# Design review: a minibinder against a Flavobacteriales (4Fe-4S)-binding protein

The starting design is a 78-residue helical minibinder that sits against a (4Fe-4S)-binding protein from a Flavobacteriales bacterium.

Target sequence: MSDQQHRDYSNDAITVHWHPEKCIHSGNCVRGLPGVFDTKRRPWIDVNGANADRVQAQVERCPSGALSATRKGAEIAQTAQGPEVEVSANGPLLLKGTCLVKHADGRTETREKVTAFCRCGSSSNKPYCDGTHRKVDFSG

Starting binder: SNNMSLKELLAMLRRHSEIGMRYQGRNTTLSLDEIAEQVMGLMEVELEATDIDAFRLFEKHIEEVRRAYRQMARDILQ

Predicted starting complex, target first:
């Protein structure tokens, strides 16, 4: 797969990626956000013409994928907020997303998607949940 | 490339614009002239990014191109 003729349009919050060769001329962007997408202007894309949420929503409506967007604060925002941890009623902690687990003996392990950490203290597979919280009627 | 004729340009424009014309005719309430202008403008920015020689010929003959887009909309959507 080759992306040899794309163009980027950026401000501090968002980059819009345009692949002219994929465009079917639907006009969705020009009609939906004329302050951002205006073929009579050069450059024809001005990412300052709307807030980043509106720009992202509009490019996601592109039927051919010729437009897409990357938020500049996405990695920083995730780092500042940290990964999501869900506390299961009477059960494990669920860490959403990829994490690196450093074990007490120094071994490291990469876990993906969702990791269930024992909260009851009785798992036979610590630090991970093995379902023992149900057998011991853990409450929490 | 360099020596593309206006006739060759207009044929290329039709090949690359028909899908957008049909999409807009089916998905909007725009008039034929409005669709023609919108597809023409989108093709113009595409050519400027991908084929500078075709873009220069497009700009040189802008009124003939505009007339061709209006006729194309009538042919395709009526």
């Amino acid at each position: 797969m080759s992306d040899q003729q794309h163009r980027d349009y950026s401000n501090d919050a968002i980059t819009v990626h345009w692949h002219p060769e994929k465009c079917i001329h639907s006009g969705n962007c020009v009609r939906g956000l004329p302050g951002v997408f205006d073929t009579k202007r050069r450059p024809w894309i001005d990412v300052n013409g709307a807030n980043a949420d509106r720009v992202q929503a509009q490019v996601e409506r592109c039927p051919s994928g010729a437009l897409s967007a990357t938020r500049k604060g996405a990695e920083i925002a995730q780092t500042a907020q940290g990964p999501e941890v869900e506390v299961s009623a009477n059960g494990p902690l669920l860490l959403k997303g990829t994490c690196l687990v450093k074990h007490a003996d120094g071994r490291t392990e990469t876990r993906e998607k969702v990791t269930a950490f024992c909260r009851c203290g009785s798992s036979s597979n610590k630090p991970y949940c093995d379902g023992t919280h149900r057998k011991v009627d853990f409450s929490g | 490339s360099n020596n593309m004729s206006l006739k060759e340009l207009l044929a290329m424009l039709r090949r690359h614009s028909e899908i957008g014309m049909r999409y807009q005719g089916r998905n909007t309430t725009l008039s034929l002239d409005e669709i023609a202008e919108q597809v023409m403008g989108l093709m113009e920015v595409e050519l400027e990014a991908t084929d500078i020689d075709a873009f220069r010929l497009f700009e040189k003959h802008i009124e003939e191109v505009r007339r061709a887009y209006r006729q194309m909309a009538r042919d395709i959507l009526q």

The binder's first helix runs along the target's Ile24–Ser26 loop and reaches Asn28 and Arg31. Its second helix covers target His25, Trp18, Pro20, Thr39 and Trp44, while the loop between the helices touches Arg31. All structures and changes in binding here are predictions, not measurements.

Each design edits one binder residue in the working design, meaning the best so far.

## 1. Threonine 28 to serine

Once serine replaces threonine 28, predicted affinity is higher. This loop residue rests against target Arg31 in either form, and binder Leu30 now joins it there. Losing a methyl group may let the loop settle closer around the arginine. Ser28 is carried forward.

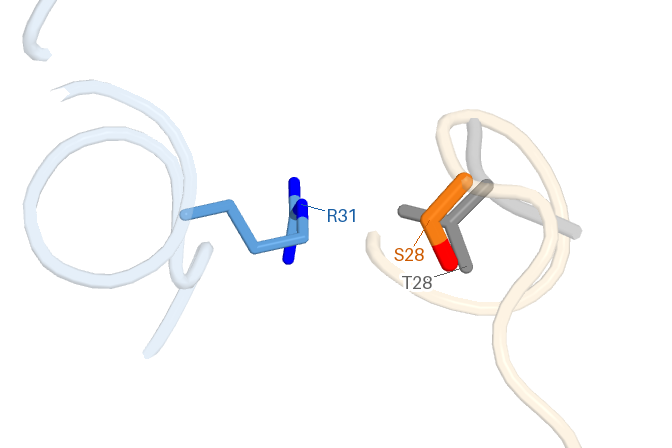
Threonine 28 to serine beside target Arg31, with the old side chain gray, the new one orange and target residues blue. Here and below, any dashes link polar atoms that lie close in one sampled model; the text follows the consensus of the predictions, so the two can differ.

## 2. Glutamate 37 to arginine

With arginine for glutamate 37, modelled binding weakens sharply. The glutamate, on the second helix, only grazes target Lys40, yet the variant has no reliable placement on the target. Repulsion from the lysine is plausible, but so slight a contact does not explain the size of the loss.

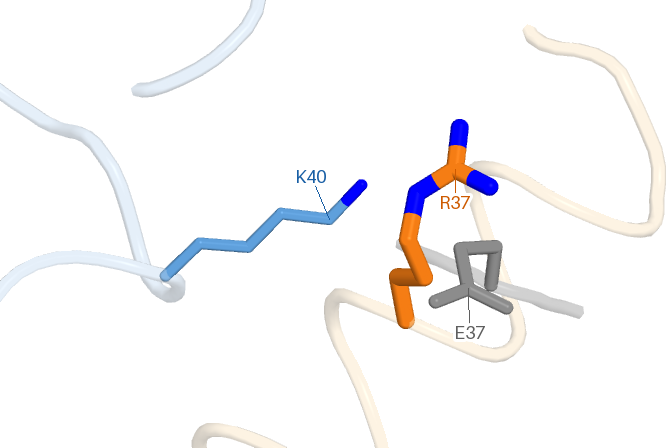
Glutamate 37 to arginine near target Lys40, overlaid on the earlier pose.

## 3. Tyrosine 23 to isoleucine

Carrying isoleucine for tyrosine 23, the binder is predicted to be far weaker than the working design. From the first helix, tyrosine lies against target Ser26, Asn28 and Pro63 and hydrogen-bonds to Asn28. Isoleucine, shorter and without a hydroxyl, reaches only target Ile24 and Ser26. Binder Ser28 also leaves target Arg31, and binder Gln38 leaves target Val30.

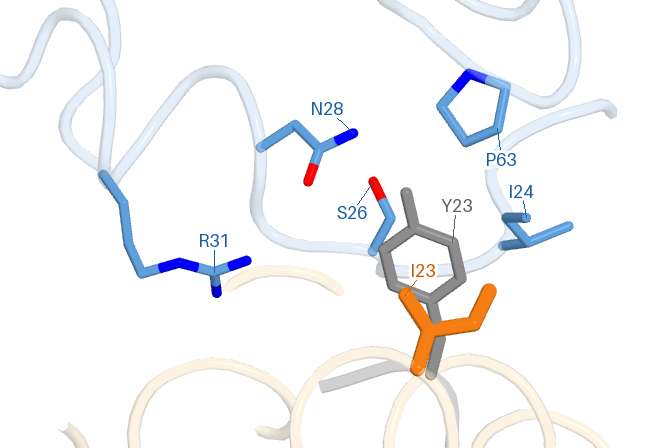
Tyrosine 23 to isoleucine among target Ile24, Ser26, Asn28 and Pro63.

## 4. Glutamine 24 to serine

Glutamine 24 to serine appears detrimental to predicted binding. The first-helix glutamine lies along target Ser26 and hydrogen-bonds to the loop's backbone and to Arg31. Serine bonds to Arg31 and the Ser26 backbone, but gives up the packing and the bond to the His25 backbone, probably for lack of reach. A new contact between binder Leu42 and target Val30 does not compensate.

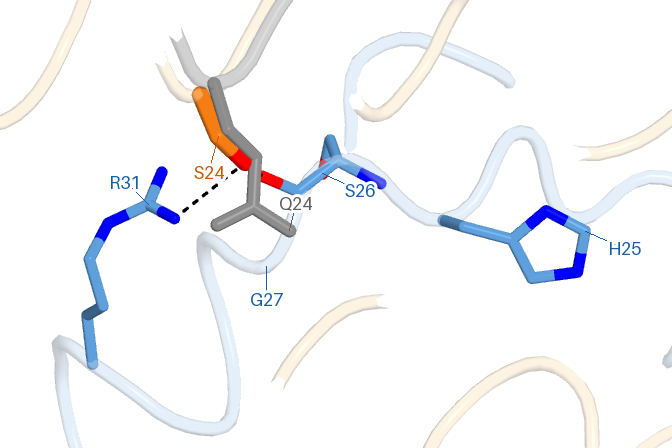
Glutamine 24 to serine beside target His25, Ser26 and Arg31.

## 5. Glutamate 46 to aspartate

Once aspartate replaces glutamate 46, expected affinity is much lower. Glutamate extends from the second helix across target Pro20 and hydrogen-bonds to His25. With aspartate, the complex cannot be modelled with confidence. The charge is unchanged, which suggests that the extra methylene is needed to deliver the carboxylate.

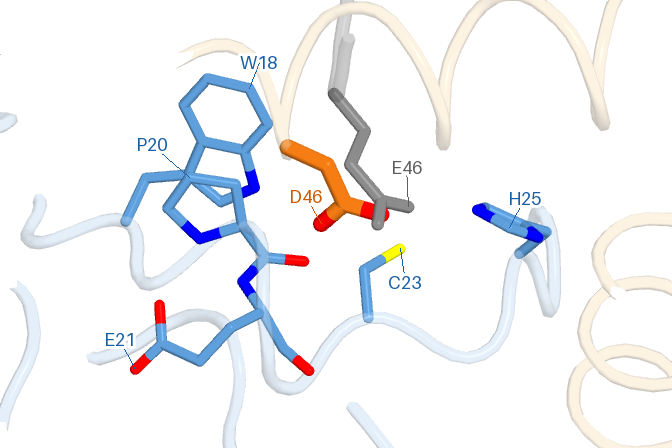
Glutamate 46 to aspartate near target Pro20 and His25, overlaid on the earlier pose.

## 6. Leucine 42 to alanine

With alanine for leucine 42, predicted binding falls steeply. Leucine, on the second helix, nestles among target His25, Thr39 and Trp44, and the variant finds no dependable fit. A methyl group probably leaves a gap where the larger hydrophobic side chain covered the aromatic rings.

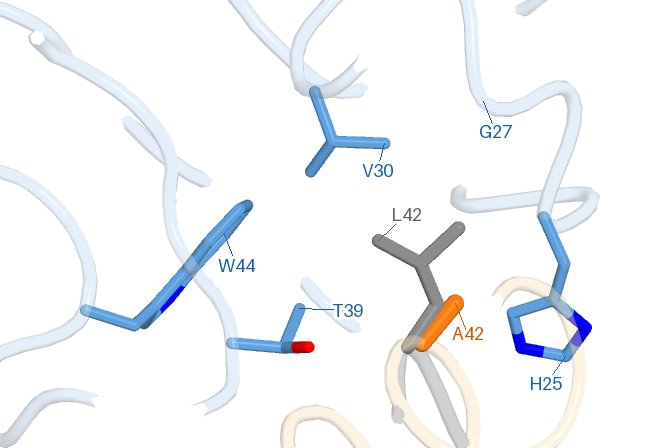
Leucine 42 to alanine among target His25, Thr39 and Trp44, overlaid on the earlier pose.

## 7. Glutamate 48 to aspartate

Carrying aspartate for glutamate 48, the design is predicted to bind more weakly. The glutamate, late in the second helix, both lies against target Arg42 and forms a salt bridge with it. Aspartate keeps only the bridge, and binder Gln38 loses touch with target Val30. Length seems to matter alongside charge.

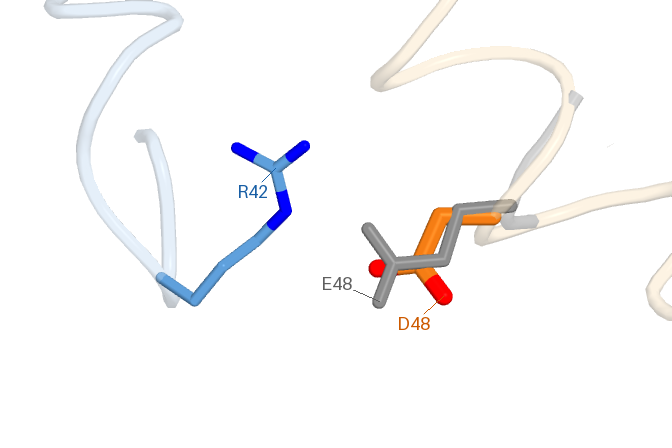
Glutamate 48 to aspartate beside target Arg42.

## 8. Threonine 50 to isoleucine

Threonine 50 to isoleucine appears beneficial to modelled binding. Both residues sit on the second helix against target Pro20, so the contact itself is unchanged. A larger, wholly nonpolar side chain plausibly suits the proline ring better than one bearing a hydroxyl. Ile50 joins Ser28 in the working design.

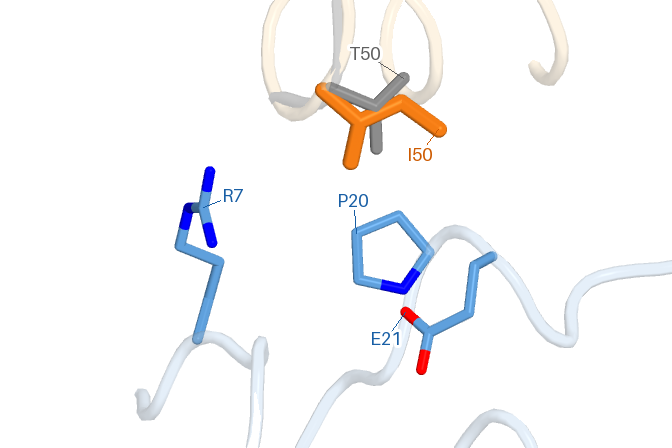
Threonine 50 to isoleucine near target Arg7, Pro20 and Glu21.

## 9. Glycine 20 to isoleucine

Once isoleucine replaces glycine 20, predicted affinity is far lower. At this glycine, the first helix comes close enough to target Ile24 for a backbone-to-backbone hydrogen bond. The variant has no convincing bound arrangement, probably because a branched side chain holds the chains apart.

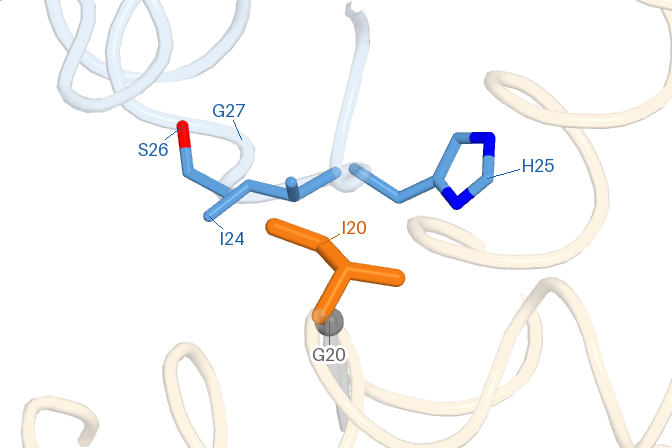
Glycine 20 to isoleucine against the target's Ile24–Gly27 loop, overlaid on the earlier pose.

## 10. Glutamate 44 to lysine

With lysine for glutamate 44, computed binding holds about steady. The second-helix glutamate only brushes target Arg42. Lysine hydrogen-bonds to the backbone of target Thr39, while binder Glu48 stops lying against Arg42, and these changes may offset each other. The working design keeps Glu44.

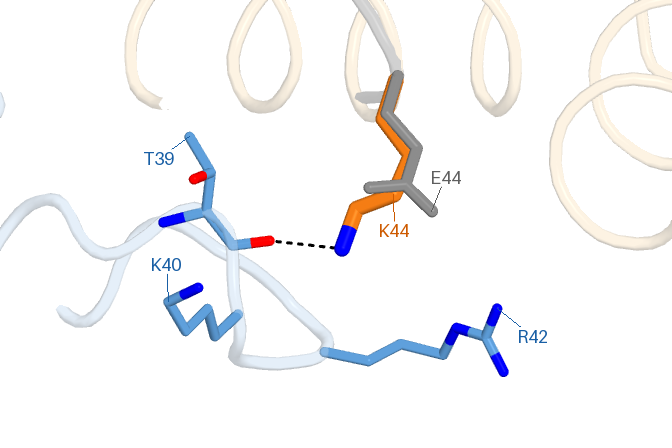
Glutamate 44 to lysine near target Thr39, Lys40 and Arg42.

## 11. Tyrosine 23 to proline

Carrying proline for tyrosine 23, the binder is expected to be much weaker, and its position on the target becomes uncertain. Like isoleucine, proline lacks the reach and hydroxyl with which tyrosine engages target Asn28 and Pro63. Having no backbone amide hydrogen, it may also distort the first helix.

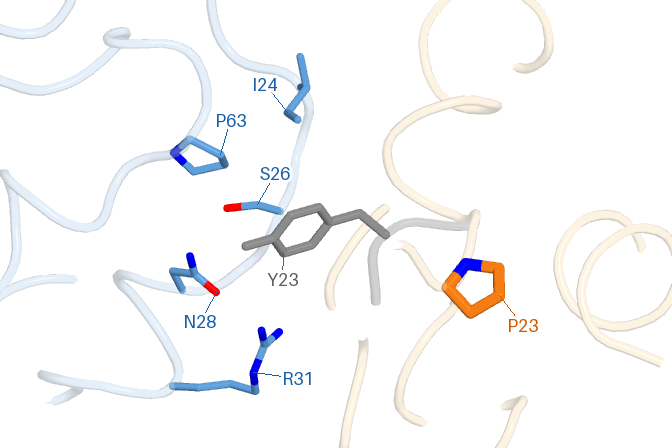
Tyrosine 23 to proline near target Ser26, Asn28 and Pro63, overlaid on the earlier pose.

## 12. Glutamine 24 to glutamate

Glutamine 24 to glutamate appears strongly detrimental to predicted binding. Glutamate forms a salt bridge with target Arg31 and touches Ser26 and Gly27, but loses the hydrogen bonds to the His25 and Ser26 backbone. Binder Gln38 picks up target Gly27 and drops its hydrogen bond to Arg31. Taken with the serine result, this suggests that the site needs both length and a hydrogen-bond donor, which glutamine supplies together.

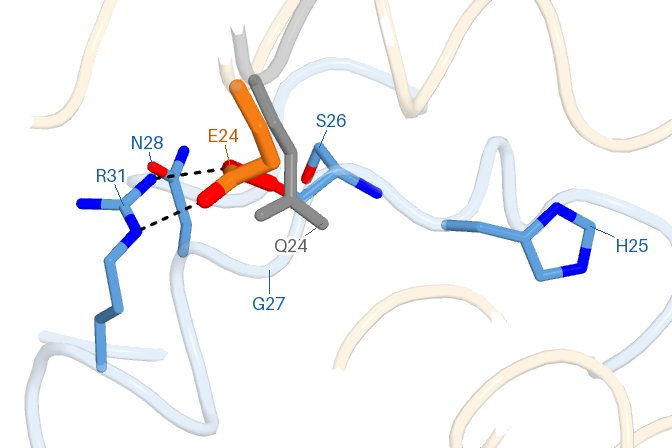
Glutamine 24 to glutamate among target His25, Ser26, Gly27 and Arg31.

## 13. Serine 28 to glutamine

Once glutamine replaces serine 28, modelled affinity is much lower. Serine rests on target Arg31, whereas glutamine makes no lasting contact with the target, and binder Tyr23 loses its packing against target Asn28. Since serine also outperforms threonine, this loop position seems to prefer a small side chain.

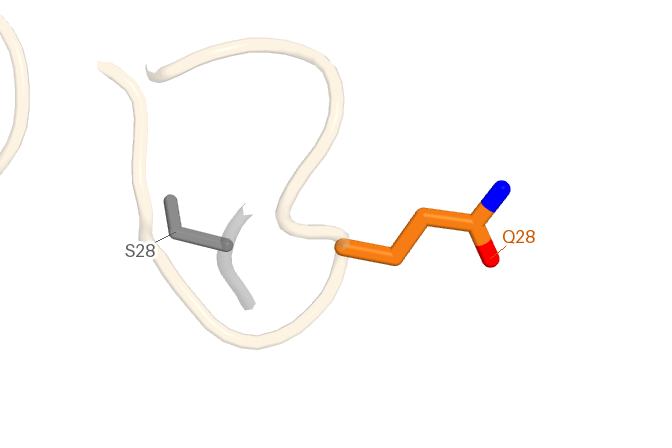
Serine 28 to glutamine, with the old binder overlaid on the new pose and no target residue near enough to draw.

## 14. Leucine 30 to glycine

With glycine for leucine 30, predicted binding weakens greatly. The loop's leucine leans on target Arg31, but glycine has no stable contact, and binder Gln38 no longer lies against target Val30 or Arg31. Leucine probably both covers the arginine's aliphatic stem and steadies this part of the binder.

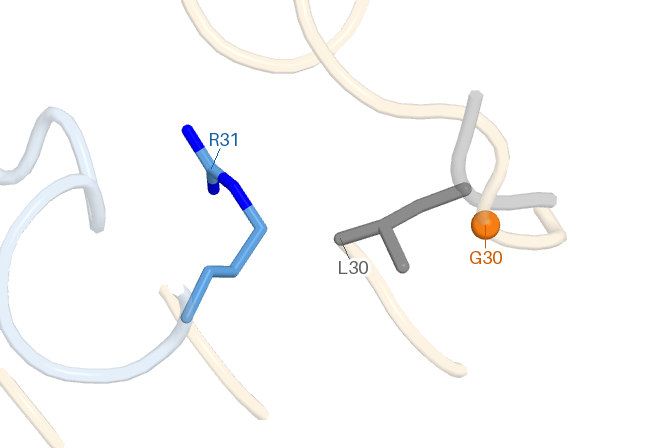
Leucine 30 to glycine beside target Arg31.

## 15. Isoleucine 19 to methionine

Carrying methionine for isoleucine 19, the design is predicted to bind about as well as the working design. Either residue meets target Ile24 from the first helix, so this hydrophobic contact seems tolerant of shape. Ile19 stays.

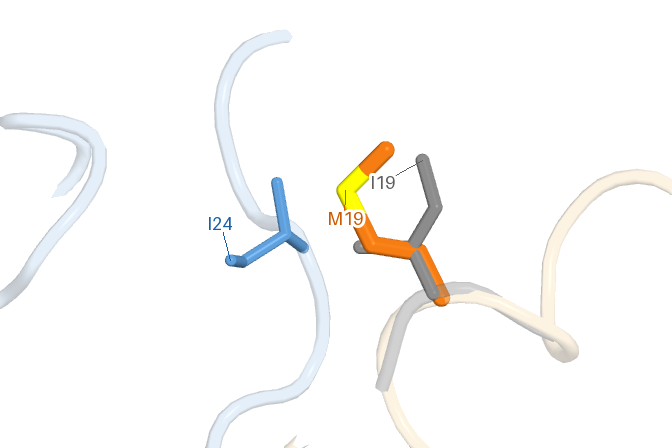
Isoleucine 19 to methionine against target Ile24.

## 16. Glutamate 48 to serine

Glutamate 48 to serine appears highly detrimental to computed binding. Serine scarcely reaches target Arg42, losing the salt bridge as well as the packing, and binder Ala49 slips off target Pro20. The loss exceeds that with aspartate, consistent with charge and length each contributing.

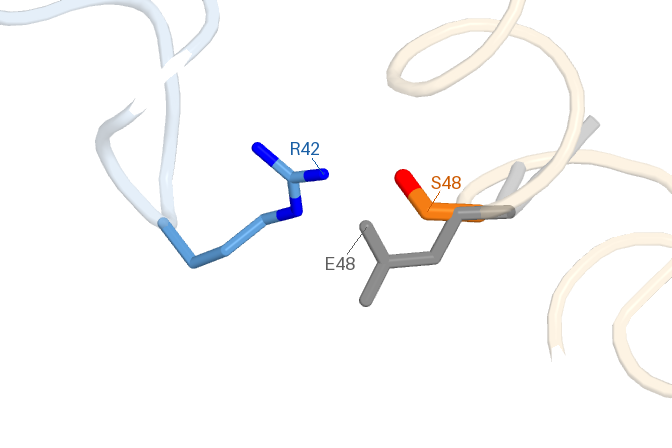
Glutamate 48 to serine beside target Arg42.

## The final design

The best design overall is design 8, which combines threonine 28 to serine with threonine 50 to isoleucine. It is predicted to bind far better than the starting design, and its interface is modelled with confidence.

Final binder: SNNMSLKELLAMLRRHSEIGMRYQGRNSTLSLDEIAEQVMGLMEVELEAIDIDAFRLFEKHIEEVRRAYRQMARDILQ

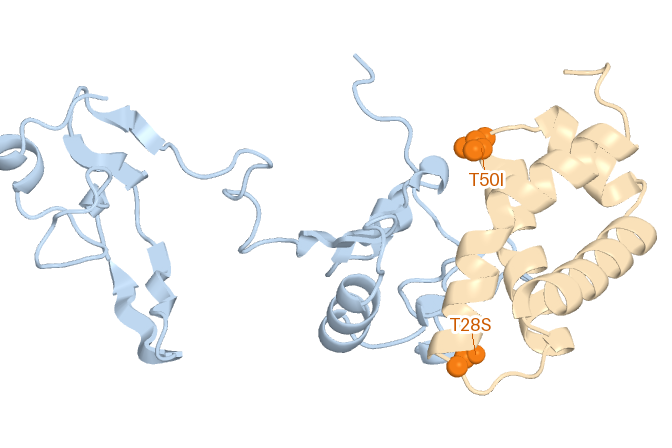
The final complex, with the target pale blue, the binder pale orange and the changed side chains, Ser28 and Ile50, as orange spheres.

## What this target wants

Along the target's Ile24–Asn28 stretch, the predictions favor a close approach with backbone hydrogen bonds. That means glycine at binder position 20, tyrosine at 23 and glutamine at 24, with either isoleucine or methionine at 19. Around target Arg31, they favor a small serine at binder position 28 and a hydrophobic leucine at 30.

On the binder's second helix, they favor leucine at 42 against target His25 and Trp44, and isoleucine at 50 against target Pro20. Full-length glutamates at binder positions 46 and 48 reach target His25 and Arg42, respectively. Binder His16, Gln38, Val39, Met43, Val45 and Ala49 also line the interface, but their preferences are untested.

The predictions argue against bulk at binder positions 20 and 28, shorter side chains at 23, 24, 30, 42, 46 and 48, and trading the backbone hydrogen bonds of Gln24 for a salt bridge. Charge reversal at the rim calls for case-by-case judgment: lysine is tolerated at binder position 44, but arginine at 37 is strongly disfavored.